An aspartate on an acidic helix is the most distinctive residue of this site on the target, a 2Fe-2S ferredoxin from Alphaproteobacteria: in the starting complex, binder arginines cluster around it. Nothing here was measured experimentally; the structures and binding effects are all computational predictions.

The target sequence is: MLRKIKVTFIINDEEERTVEAPIGLSILEIAHSNDLDLEGACEGSLACATCHVMLEEEFYNKLKKPTEAEEDMLDLAFGLTDTSRLGCQIILTEELDGIKVRLPSATRNIKL

The starting 64-residue minibinder is: HHHEGETERERRLRRARRRAVLQYLLRKADDARSEAEREFIYSLIRRVMENFSGPTARAVLAAV

Here is the predicted structure of the unmutated complex.
Amino acid sequence: MLRKIKVTFIINDEEERTVEAPIGLSILEIAHSNDLDLEGACEGSLACATCHVMLEEEFYNKLKKPTEAEEDMLDLAFGLTDTSRLGCQIILTEELDGIKVRLPSATRNIKL
Amino acid sequence: HHHEGETERERRLRRARRRAVLQYLLRKADDARSEAEREFIYSLIRRVMENFSGPTARAVLAAV
Repeated sequence: MLRKIKVTFIINDEEERTVEAPIGLSILEIAHSNDLDLEGACEGSLACATCHVMLEEEFYNKLKKPTEAEEDMLDLAFGLTDTSRLGCQIILTEELDGIKVRLPSATRNIKL
Repeated sequence: HHHEGETERERRLRRARRRAVLQYLLRKADDARSEAEREFIYSLIRRVMENFSGPTARAVLAAV
């Protein structure tokens, strides 16, 4: 049985939703499984920036560095911050228990 | 796939310039007064995404 951790989504700075999710899933997959409004138009294929999320700095620093491909797509994201990542690239591990994930208030989907 | 031999300092500068160019164009697209203007700006964004070393990216860098 896969270990589950707590993930808290912060929506438009107004609502927090905490779910338990198994390690090995991406933040995008978890959001979709729980009917959260994280777009993910390219379904994790790194062809869009619509799964853009923002993290607390301490959790951001626990993640593997983004690849060049992720960085290339992040450059198109609306509302970039210093802790911005693409949610399809954040894979849950045990050390991320309690991670808070802020959803941006708007997105742009530019077909390329 | 064209960054072999790049130092970390050169990489950081490249990343910063690319982000500045794309975010500048995105803000211009957000402020576009017509769909035609917005689509033109999107075409510039696509050219930059295809070739950041090309003339479109260089022209935008000169403007930012």

That aspartate is target Asp75. Every residue I mention from 68 upward is the target's, and lower numbers are the binder's.

On binder helix 1, Arg11, Arg14, Arg15, Arg18 and Arg19 form salt bridges with an acidic patch made of Glu68, Glu71, Asp72 and Asp75. Further along, Leu22 and Leu26 rest against Leu76, Gln23 hydrogen-bonds to the target backbone, and Asp30 pairs with Arg108. From helix 2, Tyr42 meets Ile110, Arg46 meets Leu112 and Met49 meets Leu76. Each candidate is made from, and compared with, the best design so far, which I call the parent.

The first candidate carries p.Arg11Tyr and p.Leu26Tyr, and its predicted binding falls far below the parent's. Arg11 normally bridges to Glu68 and Glu71, while Leu26 fits against Leu76, Arg108 and Ile110. Tyrosine removes a charge at one site and adds bulk at the other. Either could hurt, but the candidate has no reliable docked position from which to read new contacts.

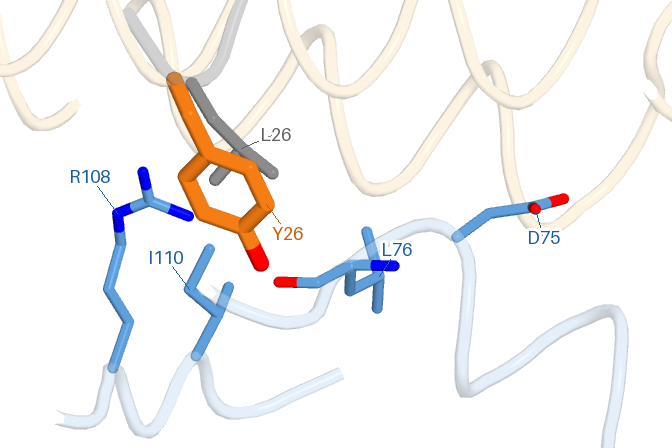
The p.Leu26Tyr substitution is overlaid on the parent's pose, with the old side chain gray, the new one orange, and target Asp75, Leu76, Arg108 and Ile110 blue. In every panel, a dashed line is a polar contact in that particular model; the description keeps to bonds found in a majority of the models.

When p.Arg15Asn and p.Leu22Trp are introduced, the complex is predicted to be far weaker. The parent's Arg15 reaches Glu68, Asp72 and Asp75 and hydrogen-bonds to the Glu71 backbone. Short, neutral asparagine probably cannot span that patch, and tryptophan may crowd Leu76, although the new arrangement is too uncertain to check.

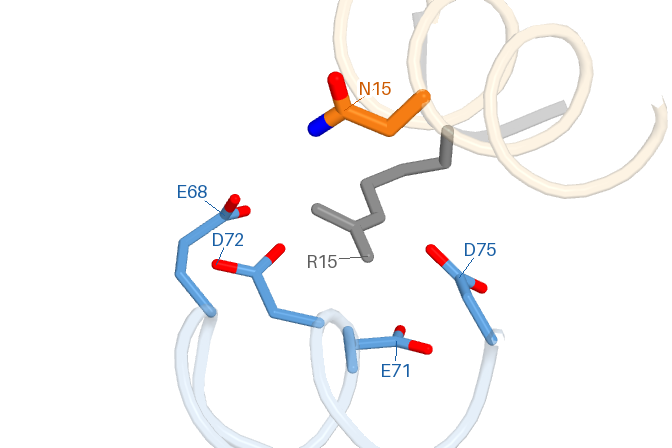
Here p.Arg15Asn is laid onto the parent's pose beside target Glu68, Glu71, Asp72 and Asp75.

For p.Arg15Asp with p.Arg18Lys, the prediction is strongly unfavorable. Aspartate puts negative charge among the target's carboxylates, where repulsion is likely. Lysine stays positive but lacks the broad guanidinium group with which Arg18 engages Asp72 and Asp75. No dependable pose emerges, and this pair cannot tell us whether lysine alone is tolerated.

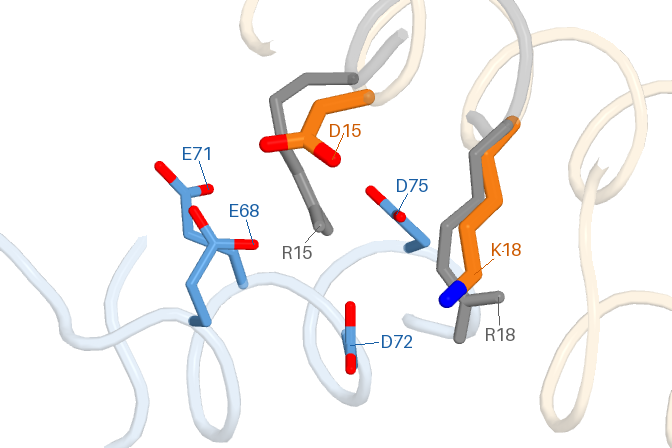
Both p.Arg15Asp and p.Arg18Lys are superimposed on the parent's pose near target Glu68, Glu71, Asp72 and Asp75.

Modelled binding of the candidate with p.Arg18Leu and p.Leu22Thr badly underperforms the parent's. Leucine cannot replace Arg18's salt bridges, and threonine offers Leu76 a smaller, more polar partner than Leu22 does. I infer losses in both charge pairing and hydrophobic contact, though the binder's placement is unresolved.

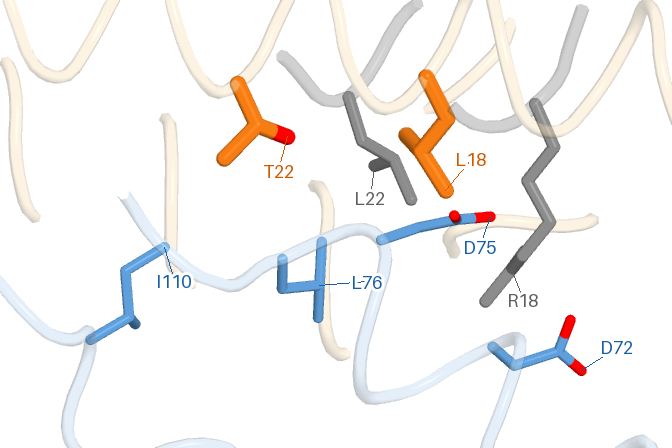
This view shows p.Arg18Leu and p.Leu22Thr with target Asp72, Asp75, Leu76 and Ile110.

With p.Arg18Phe and p.Leu22Val, the computed complex is much weaker. Phenylalanine is large but brings no charge to Asp72 and Asp75. Valine keeps position 22 hydrophobic, yet it is shorter and less suited to a helix than leucine, so it may fall short of Leu76. There is no trustworthy geometry to confirm either explanation.

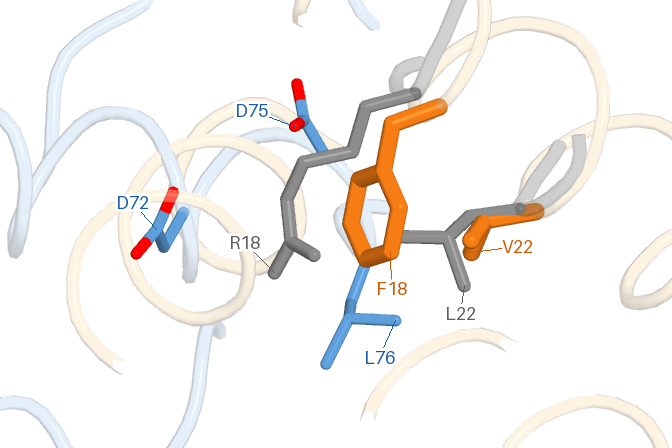
An overlay on the parent's pose places p.Arg18Phe and p.Leu22Val by target Asp72, Asp75 and Leu76.

Combining p.Leu26Ala with p.Arg46Asp is predicted to be unfavorable. Ala26 still touches Arg108 but gives up Leu76 and Ile110, and on helix 2, Asp46 only grazes Leu112, where the longer arginine lay against it. Arg11 also loses its bridge to Glu68. New contacts from Arg19 and Leu22 to Asp75, and from Ile45 to Leu76, apparently do not make up for the shortened side chains.

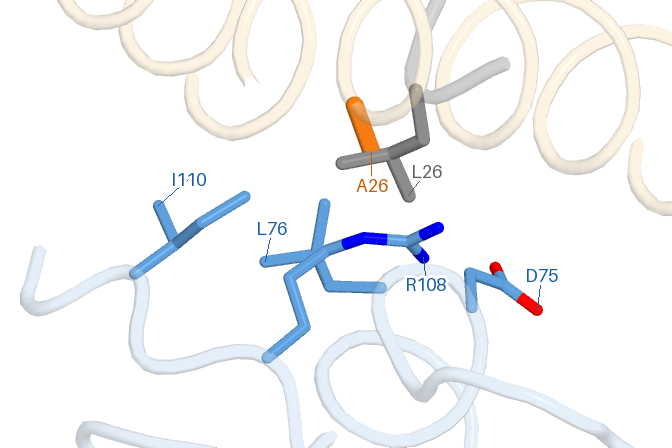
The p.Leu26Ala site appears with target Asp75, Leu76, Arg108 and Ile110.

The candidate bearing p.Gln23Met and p.Asp30His trails the parent by a wide margin in predicted binding. Gln23 hydrogen-bonds to the backbone of Asp75 and Ala77 and leans on Leu80. Methionine might preserve the packing but cannot donate those bonds, while histidine removes the negative charge facing Arg108. The new contacts cannot be assigned with confidence.

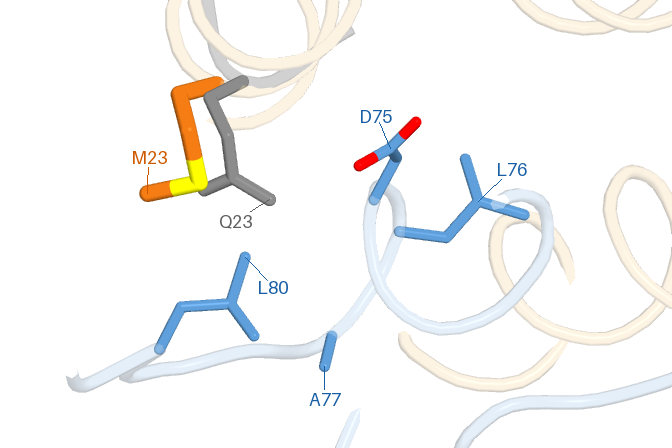
Laid onto the parent's pose, p.Gln23Met is shown with target Asp75, Leu76, Ala77 and Leu80.

When p.Gly54Ser and p.Thr56Val go into helix 3, the complex is predicted to be tighter. Neither position touches the target consistently, before or after, so contacts do not explain the gain. Replacing a flexible glycine might steady the binder's fold, but that is a guess, and valine could matter as much. Both substitutions carry forward into the new parent.

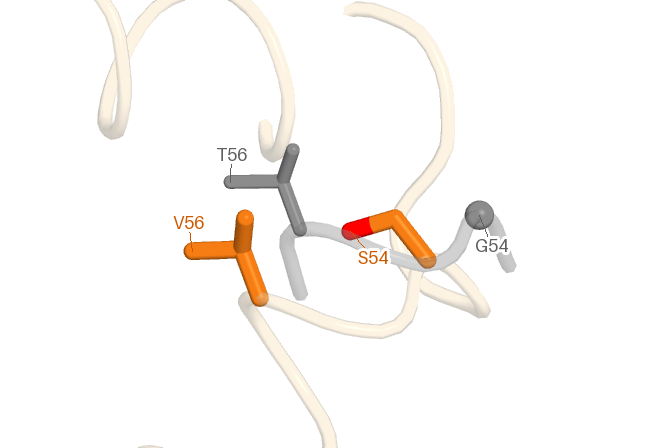
The p.Gly54Ser and p.Thr56Val sites are shown, with no target residue near enough to draw.

The computed effect of p.Arg15Glu plus p.Gln23Met is strongly unfavorable. In this parent, Arg15 bridges to Glu71 as well as Glu68, Asp72 and Asp75, so glutamate would face like charges throughout the patch. Methionine again removes the amide that bonds to the target backbone. Both are plausible reasons why the binder finds no clear seat.

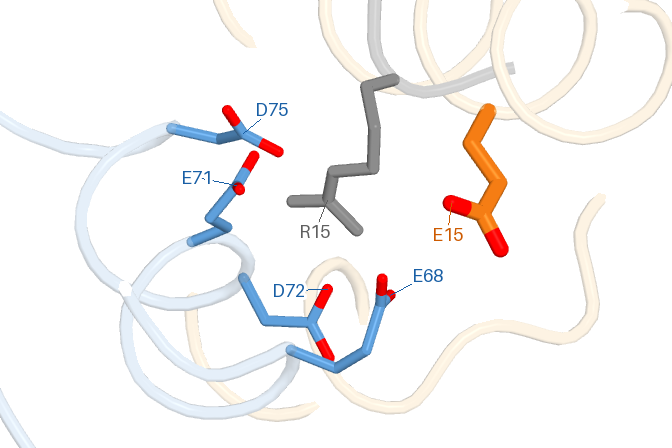
Target Glu68, Glu71, Asp72 and Asp75 accompany p.Arg15Glu, overlaid on the parent's pose.

A candidate with p.Arg15His and p.Leu22Val is expected to bind far less well than the parent. Histidine is shorter than arginine and mostly uncharged at neutral pH, making it a doubtful partner for the acidic patch. Valine again trims the side chain facing Leu76. The modelled placement is too unsure to separate these effects.

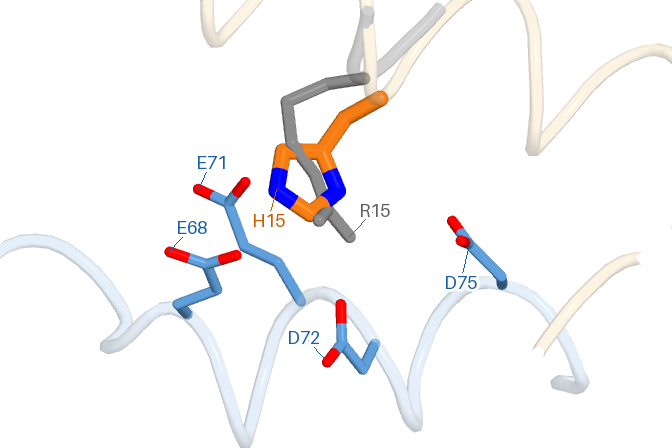
This close-up shows p.Arg15His with target Glu68, Glu71, Asp72 and Asp75.

Introducing p.Arg11Leu and p.Leu26Ile makes the predicted complex much weaker, with no settled binding mode. Leucine cannot pair with Glu68 and Glu71 as Arg11 does. Isoleucine looks conservative, but it branches closer to the backbone and may fit differently against Leu76 and Ile110. The lost charge could also account for the whole result.

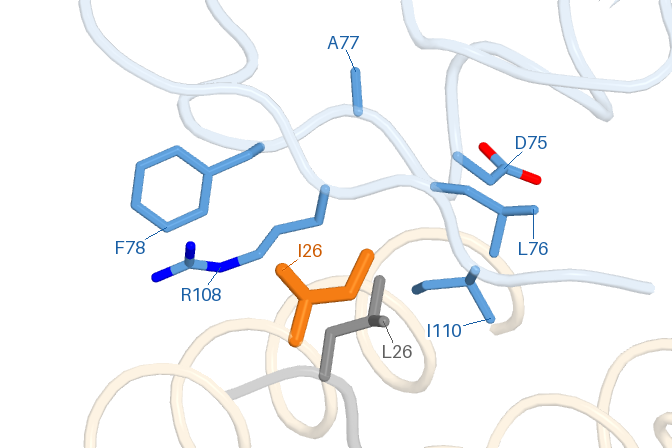
Here p.Leu26Ile appears with target residues including Leu76, Phe78, Arg108 and Ile110.

For p.Arg15Gln with p.Leu22Ile, the modelled effect is heavily unfavorable, and the contacts are unresolved. Glutamine can hydrogen-bond but cannot form Arg15's salt bridges, and isoleucine reshapes the surface offered to Leu76. Asparagine, aspartate, glutamate, histidine and glutamine all fare badly at position 15, suggesting a need for reach and positive charge, although each comes with a second substitution.

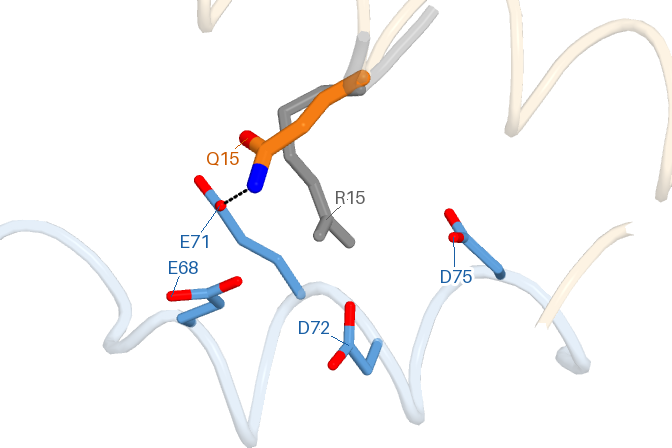
The p.Arg15Gln site is drawn beside target Glu68, Glu71, Asp72 and Asp75.

The candidate carrying p.Asp30Ala and p.Glu50Lys underperforms the parent in computed binding. Alanine gives up Asp30's salt bridge and packing with Arg108, and Leu26 loses touch with Arg108 too, while Leu22 picks up Asp75. Position 50 on helix 2 has no lasting target contact in either form. Releasing Arg108 is the likelier cause, though an indirect effect of lysine remains possible.

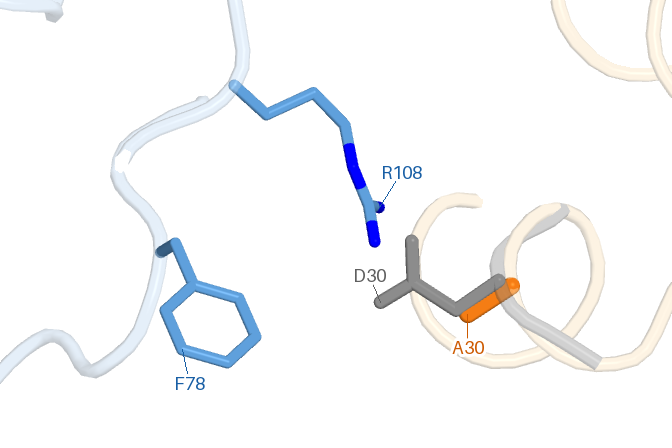
Target Phe78 and Arg108 are shown with p.Asp30Ala.

When p.Arg18His and p.Gln23Glu are introduced, the expected complex is far weaker. Histidine probably cannot maintain Arg18's bridges to Asp72 and Asp75. Glutamate keeps glutamine's shape but loses its hydrogen-bond donor and brings negative charge near Asp75. This reasoning rests on the parent's contacts, since the candidate's own are unreliable.

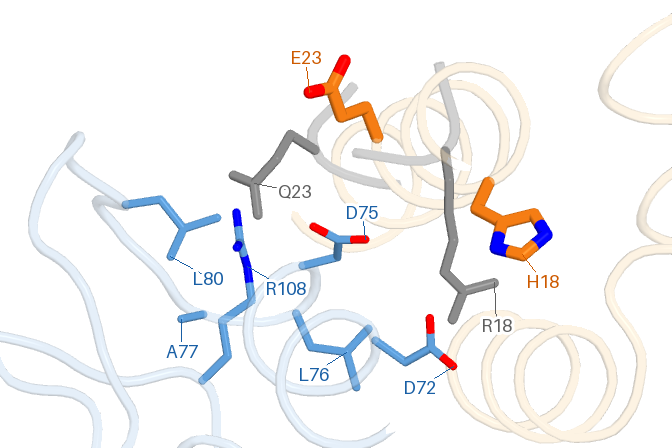
Both p.Gln23Glu and p.Arg18His appear with target residues including Asp72, Asp75, Ala77 and Leu80.

Pairing p.Arg17Glu with p.Asp30Glu is predicted to be favorable. Glu30 keeps the salt bridge to Arg108 on a longer side chain, and Arg19 gains packing against Asp75. Position 17 makes no persistent target contact either way. The added reach may suit Arg108, or Glu17 may ease repulsion within the arginine-rich helix 1. Neither is tested alone, and both join the parent.

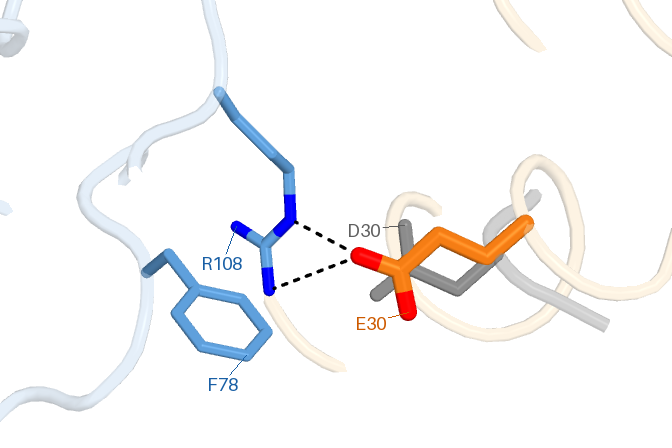
This view shows p.Asp30Glu beside target Phe78 and Arg108.

Predicted binding of the candidate with p.His1Arg and p.Tyr42Ile outperforms the parent's. Position 1, in the terminal loop, has no regular target partner before or after, and Ile42 sits against Ile110 as Tyr42 did. A compact aliphatic side chain may fit better there, or extra positive charge may help at a distance, but the contacts do not settle it. Both substitutions are kept.

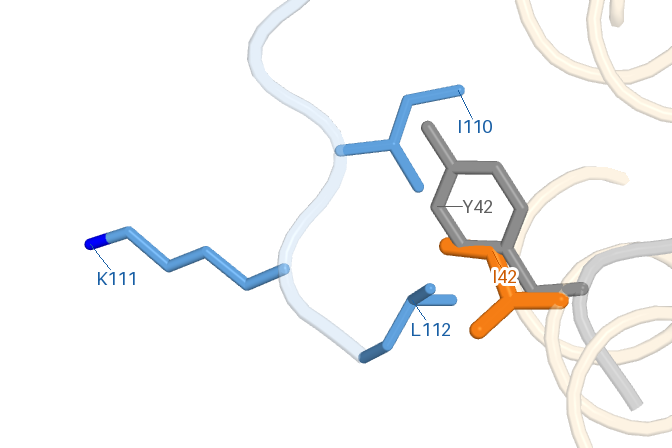
The p.Tyr42Ile site is shown with target Ile110, Lys111 and Leu112.

With p.Arg14Gln and p.Glu30Gln, the modelled complex is far weaker. Gln14 loses the bridge to Glu68, and Gln30 leaves Arg108 to rest against Phe78. Elsewhere, Arg11 and Arg15 lose their bridges to Glu71, and Arg18 its hydrogen bond to the Asp72 backbone. Arg19 picks up Glu71, Leu22 touches Asp75 and Gln23 touches Leu80, but these gains apparently cannot offset neutralizing both ends of helix 1's binding face.

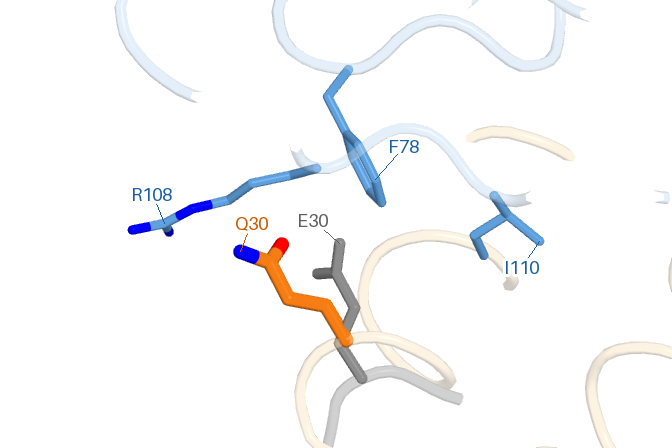
Here p.Glu30Gln is drawn with target Phe78, Arg108 and Ile110.

The best design overall carries p.His1Arg, p.Arg17Glu, p.Asp30Glu, p.Tyr42Ile, p.Gly54Ser and p.Thr56Val. It is predicted to bind far better than the starting design, with a confidently modelled interface.

Its sequence is: RHHEGETERERRLRRAERRAVLQYLLRKAEDARSEAEREFIISLIRRVMENFSSPVARAVLAAV

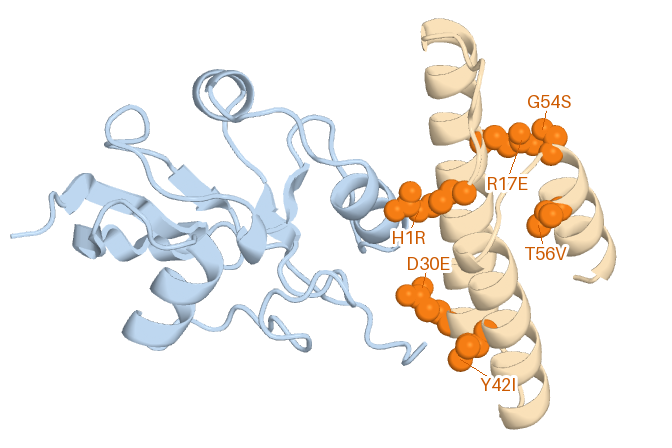
The whole final complex has the target in pale blue and the binder in pale orange, with side chains that differ from the start as orange spheres.

For this target, the predictions favor long, positively charged side chains facing Glu68, Glu71, Asp72 and Asp75. Binder arginines 11, 14, 15, 18 and 19 fill that role, with Arg15 spanning the patch. Next to them, the predictions favor leucines at 22 and 26 against Leu76, a hydrogen-bond-donating glutamine at 23 for the backbone of Asp75 and Ala77, and an acid at 30 for Arg108, which is glutamate in the best design. Helix 2 completes the surface with nonpolar packing: Ile42 meets Ile110, while Ile45, the long side chain of Arg46 and Met49 gather at Leu112, with Met49 also reaching Leu76.

They disfavor neutralizing or reversing interface charges, reshaping the leucines, replacing the Gln23 amide, and shortening positions 26 and 46 together. Because substitutions come in pairs, each single-position preference is an inference. The predicted gains all preserve the central contacts and confine change to the rim of the interface or to positions outside it.